# Binding a strand and helix of an Aspergillus kinase

A methionine sits at the heart of this site on an Aspergillus serine/threonine protein kinase, offering a binder both a nonpolar side chain and a strand backbone open to hydrogen bonding.

Target sequence: MRNKRQVWVSLHSRGALSLGSNRTQLGHAAFHWGILVSLKVSSGADCHAYDVTDNLLIDPNSRTNLNPHNGWRFRHNPNEDPERNPRILGMVMIGKVPNDVPYDDIEARLASLPLPDKDVQPVQNRVTWTMAAIGKLQEIGVAEMFDISDSWTMQRCLLIGGFEIRRRRRKR

Starting minibinder, 68 residues: QSSPFKGMSREQIEKLFGFDYPVILFDAEGEFIEVDRDTRMEILKKLSLSELQGMSFLQLVKLYRARQ

The predicted pose of the binder on its target:
């Protein structure tokens, strides 16, 4: 009860895509977006990250790219550490997880969302998927019932996306 | 660095800042910075509109903290 899980939207650097004219042209898509579920008092790499990506996927044994056509996939990392991930620029809390909602339920609900479709209009990408993810989290009672209009949610990202940071590893 | 608040009125910025939950930022030094609603509202109240419209949110947080 005391160490309740919190839900965040996280923004991450995409390197050069997050800078200058690329940032202006791409808007919110200049950043990578994800959902984080963390304990209020973290013990390190115990944060759960949920997102979609079309990045290359390297087989650790053969070193080949298993995603040569940049297909979208859903990703769940149960061992994220935001304080040690140099790409994370910031996070906005959007809710708290009831004690009776396990991580597997959250994963199942988010994984059930359609992946972005590269061939449709209007554009679908990591941002549109994350908006749908917030809506799903609201439906299951783990995110607050705020208005998810593109304007309101997108404007909250303005709190984070004002900079590009080249980070050193965190030290104690 | 250009401000994400360029062209916004104080009322528009207030709507962005007014939600109850914290924002966490990581700066270039690797510092973890938690900015709760009260701090965001103090930033809005105490900084000029030209400062708000001319600086990134992280810069505004650092400016506010330096003046405390």
């Amino acid at each position: 009860m005391r160490n309740k899980r919190q839900v965040w939207v996280s923004l991450h650097s995409r390197g050069a895509l997050s800078l200058g004219s690329n940032r202006t042209q791409l808007g919110h898509a200049a950043f990578h977006w994800g959902i984080l579920v963390s304990l209020k008092v973290s013990s390190g790499a115990d944060c759960h990250a949920y997102d979609v990506t079309d990045n290359l996927l390297i087989d650790p044994n053969s070193r080949t790219n298993l995603n040569p056509h940049n297909g979208w996939r859903f990703r769940h990392n149960p061992n994220e550490d935001p304080e040690r991930n140099p790409r994370i620029l910031g996070m906005v809390m959007i809710g708290k997880v009831p004690n009776d909602v396990p991580y597997d339920d959250i994963e199942a609900r988010l994984a059930s969302l359609p992946l972005p479709d590269k061939d449709v209009q209007p554009v679908q990408n990591r941002v549109t998927w994350t908006m749908a993810a917030i809506g799903k989290l609201q439906e299951i009672g783990v995110a607050e019932m705020f208005d998810i209009s593109d304007s309101w949610t997108m404007q909250r990202c303005l709190l984070i996306g004002g900079f590009e940071i080249r980070r050193r590893r965190r030290k104690r | 660095q250009s401000s994400p608040f360029k062209g916004m009125s104080r009322e528009q910025i207030e709507k962005l800042f007014g939600f109850d939950y914290p924002v966490i930022l990581f700066d270039a030094e690797g510092e973890f910075i938690e900015v709760d609603r009260d701090t965001r509202m103090e930033i809005l109240k105490k900084l000029s509109l030209s400062e708000l419209q001319g600086m990134s949110f992280l810069q505004l947080v650092k400016l506010y903290r330096a003046r405390q």

That methionine is target M93. Binder P22, I24 and F26 form backbone hydrogen bonds with target M93, M91 and L89, respectively, while other binder side chains rest against a nearby target helix.

All structures and outcomes here are computed by a predictive model, and none has been confirmed by experiment. Mutations are always in the binder, and each variant is built from and compared with the baseline, the best design so far.

## The paired strand and its flanking loops

Problem: What do S2→T and I24→V do to the starting design?

Solution: The variant ranks higher and becomes the baseline. The smaller V24 keeps the strand's packing against target W8 and M91 and its backbone bond to M91. Loop residue 2 grazes target G161 instead of G162. These small differences do not explain the gain.

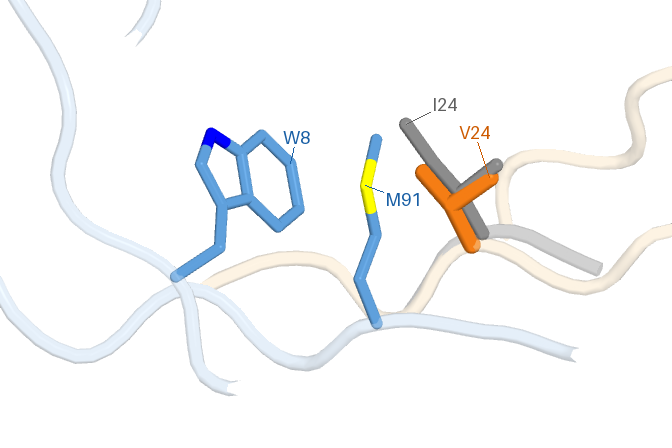
I24→V beside target W8 and M91, with the old side chain gray, the new one orange and target residues blue. The close-ups each come from a single predicted structure, whose polar contacts are dashed; only those that persist from model to model count as bonds in the text.

Problem: How does the binder fare with F26→W and A28→I?

Solution: Predicted binding is much weaker, and the model cannot place the binder reliably. In the baseline, strand residue F26 lies against target P82, E83 and I88, while loop residue A28 brushes target I165, R166 and R167. Either larger side chain may crowd its surroundings.

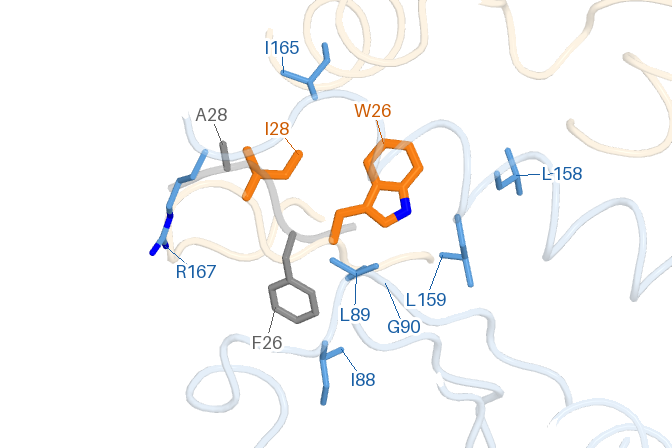
F26→W and A28→I overlaid on the earlier pose, near target I88, L89, I165 and R167.

Problem: What follows from the loop mutations Y21→S and A28→P?

Solution: This variant ranks lower. Y21 covers target M93, I94 and G95 and hydrogen-bonds to target E144, whereas serine reaches only M93. The binder shifts, with P28 meeting target R168 and forming a backbone bond to R170, but these gains apparently fail to offset the lost ring.

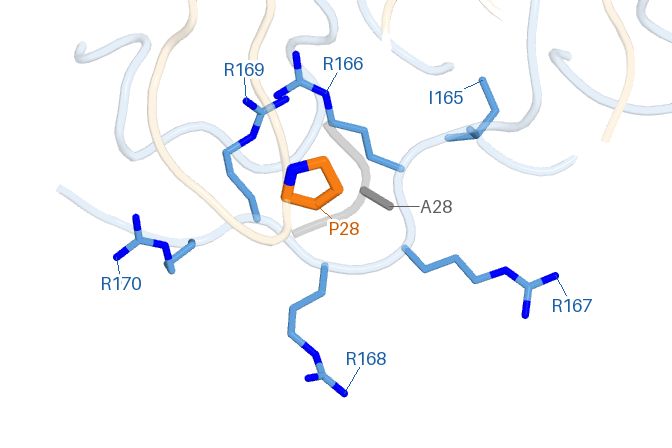
A28→P beside target residues I165 through R170.

Problem: What happens with F17→D and Y21→F?

Solution: The design is far less likely to bind, by the model, and its pose is uncertain. Phenylalanine lacks the hydroxyl that Y21 can offer target E144. Aspartate puts a charge in the first helix, where F17 lightly touches nonpolar target M154 and L158. Either could be costly.

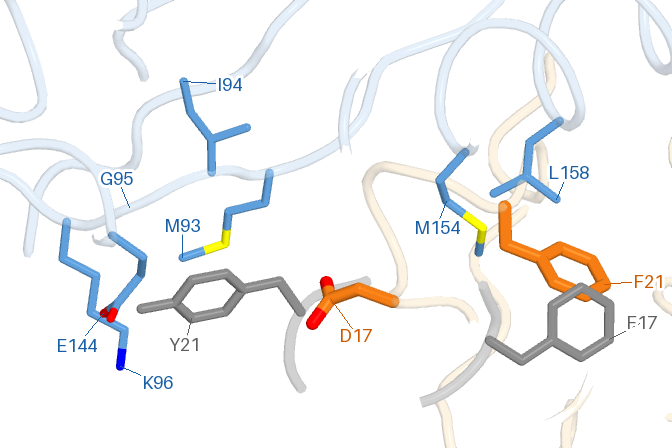
Y21→F and F17→D overlaid on the earlier pose, near target M93, E144, M154 and L158.

Problem: Where do P22→L and A28→V leave the design?

Solution: It ranks far lower, with no dependable pose. P22 rests on target W8 and M93 and bonds to the M93 backbone. Proline's ring may hold the loop in shape for that bond, although the branched valine at 28 could share the blame.

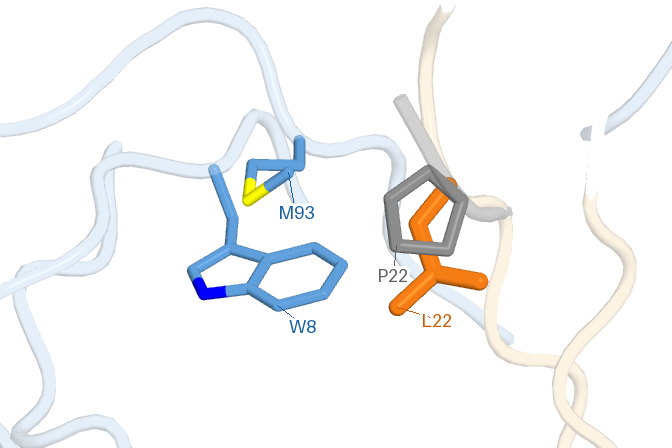
P22→L beside target W8 and M93.

## The binder's first strand and fourth helix

Problem: What is the effect of F26→L with L58→Y?

Solution: The variant is predicted to bind much more weakly, and its placement is unresolved. Leucine removes the flat ring facing target P82, E83 and I88. Tyrosine adds bulk in the fourth helix, where L58 sits against target G162. The two effects cannot be separated.

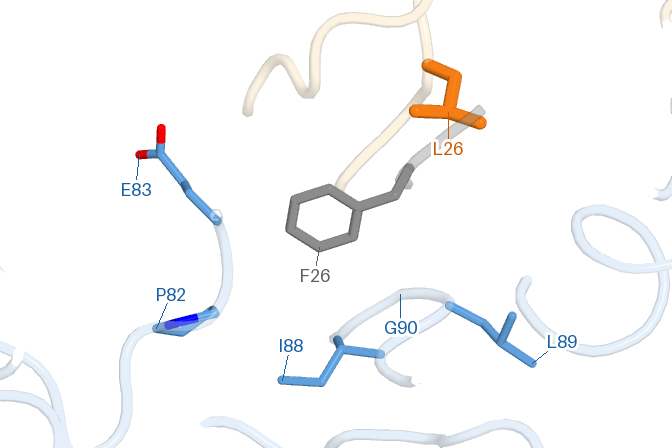
F26→L overlaid on the earlier pose, near target P82, E83 and I88.

Problem: How do A28→G and F57→K compare with the baseline?

Solution: They rank far lower, leaving no trustworthy pose. Helix residue F57 leans on target L158, a nonpolar partner that probably suits a charged lysine poorly. Glycine may also loosen the loop at 28.

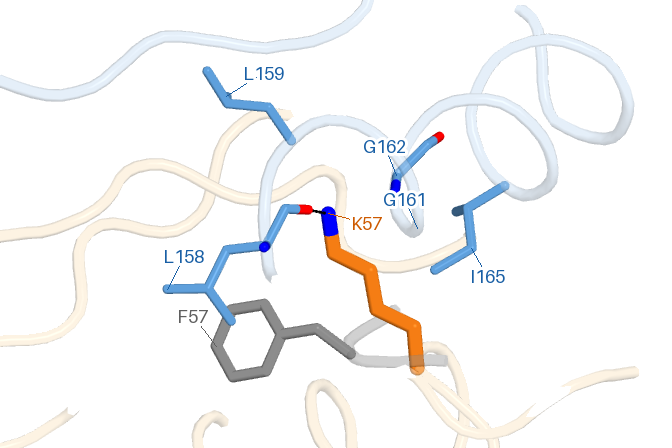
F57→K near target L158, L159 and G162.

Problem: What comes of F26→Y and E29→A?

Solution: Predicted binding is weaker. Y26 keeps the backbone bond to target L89 and packs against target I88 and G90, but leaves P82 and E83, perhaps to accommodate its hydroxyl. Alanine in the loop also gives up E29's light touch on target R167.

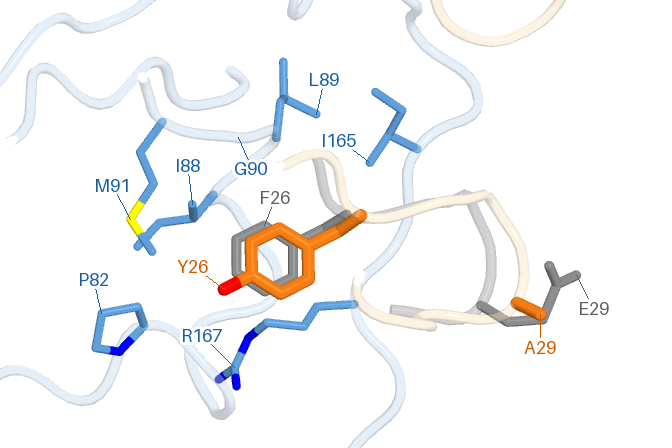
F26→Y and E29→A near target P82, I88, L89 and R167.

## The surface between target strand and helix

Problem: What changes with F19→W and D27→N?

Solution: The variant is predicted to bind more tightly, and both mutations enter the baseline. Loop residue F19 contacts target V92 and M154. Tryptophan keeps both, reaches target I94 and F146, and adds a hydrogen bond to the M93 backbone. Its larger ring, which carries an NH donor, plausibly suits this nonpolar patch beside a strand.

The credit is not isolated, however: strand residue N27 now grazes target E164 and R166, where D27 has no steady contact. Elsewhere, binder E29 gains a salt bridge to target R167, while Y21 loses target G95 and P22 loses target W8.

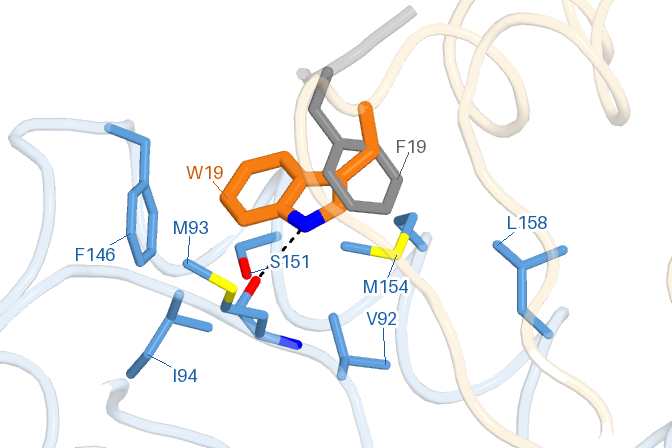
F19→W among target V92, M93, I94, F146 and M154.

Problem: How does the model respond to W19→S and L58→A?

Solution: It finds binding far less likely and settles on no reliable pose. Serine is too short to span W19's patch, and alanine offers little of the surface L58 sets against target G162, F163 and E164. Lost packing at either site is a likely cause.

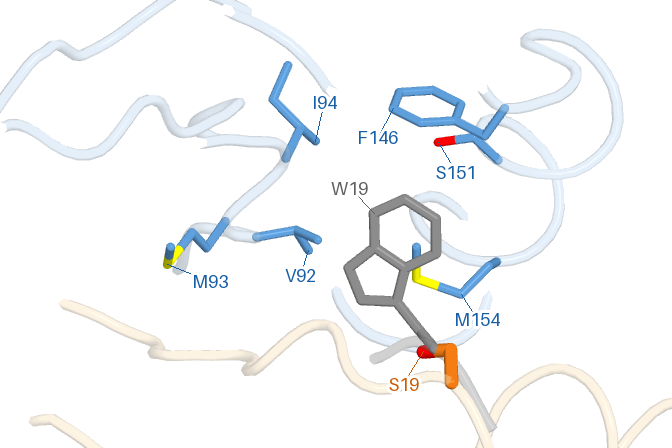
W19→S overlaid on the earlier pose, near target V92, I94, F146 and M154.

Problem: What do F17→I and P22→V bring?

Solution: Predicted binding is much weaker, with the pose in doubt. In this baseline F17 packs against target L158, and P22 pairs with target M93. Isoleucine's branching may suit the helix less well, while valine, like leucine before it, lacks proline's backbone constraint.

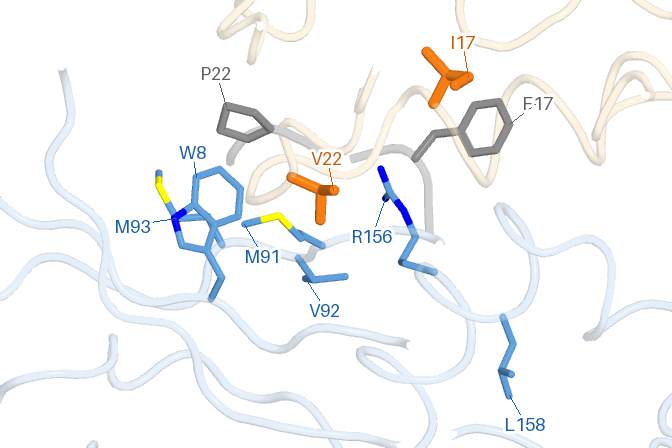
P22→V and F17→I near target W8, M93 and L158.

Problem: How do F5→Y and L25→F affect the interface?

Solution: The design ranks lower. Loop residue 5 moves from target L158 to L159. On the strand, F25 trades leucine's packing against target G162 for glancing contact with L89 and G90. W19 also loses target V92, and L58 loses target G162, suggesting that added bulk unsettles neighboring contacts.

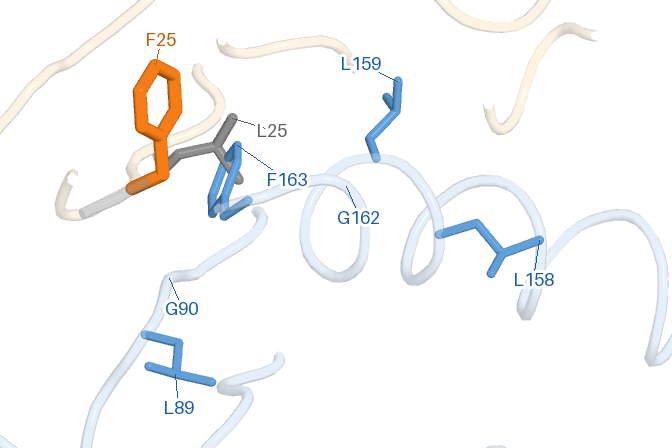
L25→F near target L89, G90 and G162.

Problem: What results from F57→W with L58→Y?

Solution: The variant is predicted to bind far more weakly. Neither new ring holds a steady contact, so these positions lose target L158 and G162 through E164. Binder A28 also loses its hydrogen bonds to target E164 and R167. One or both rings may be too large for this face.

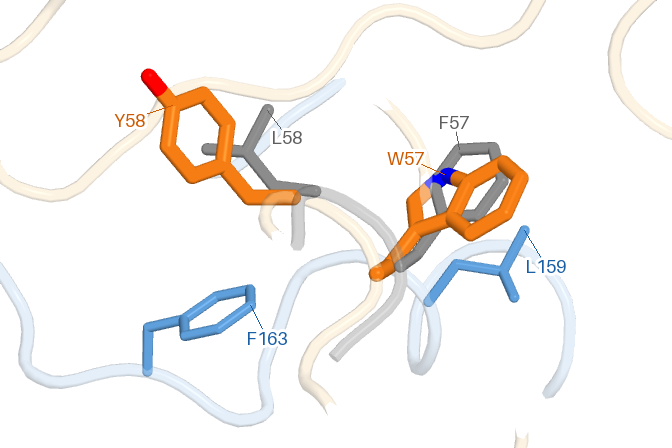
L58→Y and F57→W near target L159 and F163, with the old binder overlaid on the new pose.

## The edges of the interface

Problem: Where does a variant with P4→R and L58→K rank?

Solution: It ranks far lower and cannot be positioned with confidence. Loop residue P4 normally sits against target C157 and G161. Both mutations put long, charged side chains at packing positions, and nearby target E164 apparently does not compensate, despite its opposite charge.

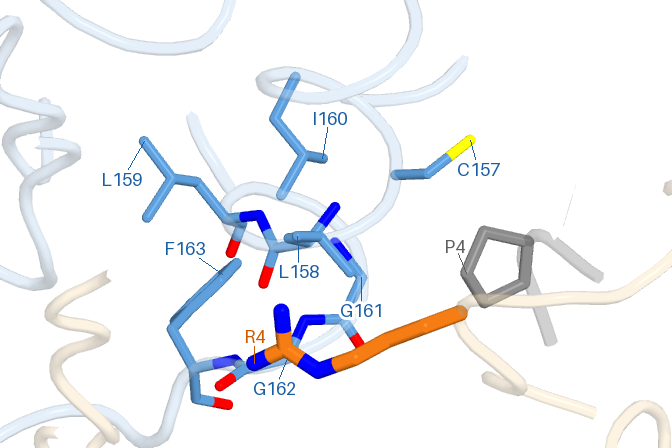
P4→R overlaid on the earlier pose, beside target C157 through F163.

Problem: What is the outcome of L16→A and Y21→H?

Solution: Binding is much less likely, by the model, and no clear pose emerges. Alanine shortens a helix side chain that covers target T153, M154 and C157. Histidine keeps a ring at 21 but may not reach target E144 as tyrosine does.

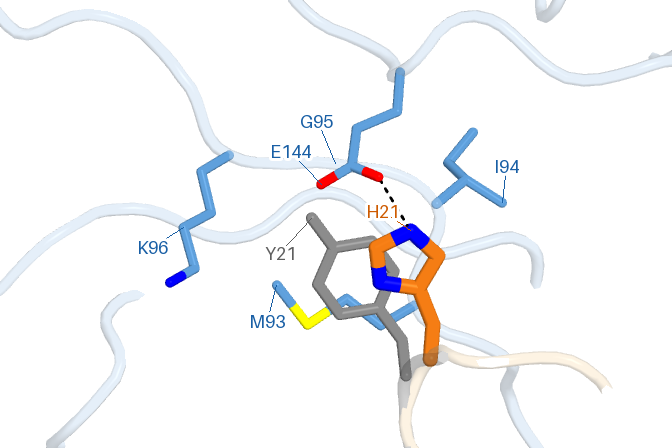
Y21→H near target M93, I94, G95 and E144.

Problem: How do M8→F and Y21→I fare together?

Solution: Predicted binding is far weaker, and the binder's position is uncertain. Loop residue M8 only skims target C157, whereas Y21 engages target M93, I94 and E144. Losing the ring and hydroxyl is a plausible cause, though the bulkier F8 may contribute.

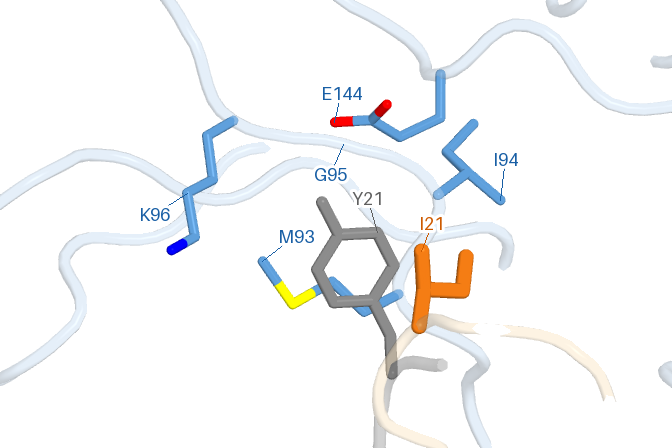
Y21→I beside target M93, I94 and E144.

Problem: What happens with F32→K and Q59→E?

Solution: The variant ranks higher, and both mutations are kept. On the second strand, F32 only brushes target E83 and M91, while lysine packs against E83 and forms a salt bridge with it. Helix residue 59 has no steady target contact either way, and A28 loses its packing against target E164. The new charge pair is the likeliest explanation, though it is not tested alone.

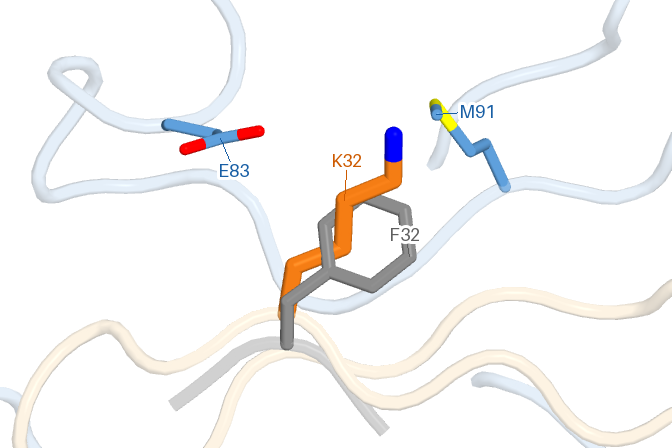
F32→K beside target E83 and M91.

## The whole interface

The best design carries S2→T, F19→W, I24→V, D27→N, F32→K and Q59→E. It ranks far higher than the start, and its interface is predicted with confidence.

Final sequence: QTSPFKGMSREQIEKLFGWDYPVVLFNAEGEKIEVDRDTRMEILKKLSLSELQGMSFLELVKLYRARQ

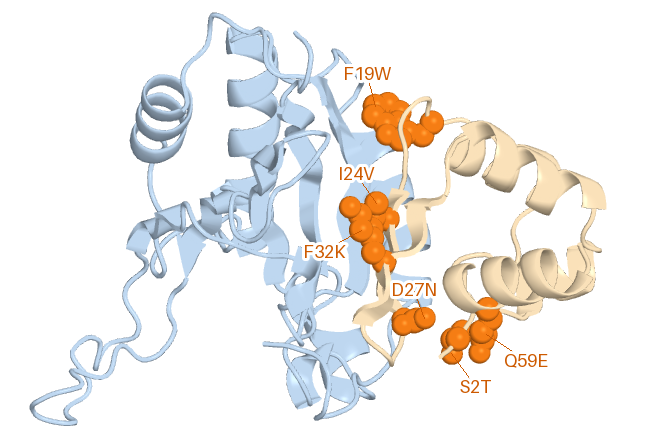
The final complex, with the target pale blue, the binder pale orange and side chains that differ from the start as orange spheres.

The predictions favor a binder that pairs its backbone with target L89, M91 and M93, using proline at 22, a compact nonpolar residue at 24 and phenylalanine at 26. Beside that strand, they favor tryptophan at 19 against target V92, I94, F146 and M154, tyrosine at 21 reaching target E144, and lysine at 32 opposite target E83. Along the target helix and the loop after it, they favor keeping binder P4, F5, L16, F17, F57 and L58.

Because the mutations come in pairs, these preferences are inferences. They suggest avoiding extra bulk at 25, 26, 57 and 58, small side chains at 16, 19 and 58, charges at 4, 17, 57 and 58, and replacements for Y21 or P22.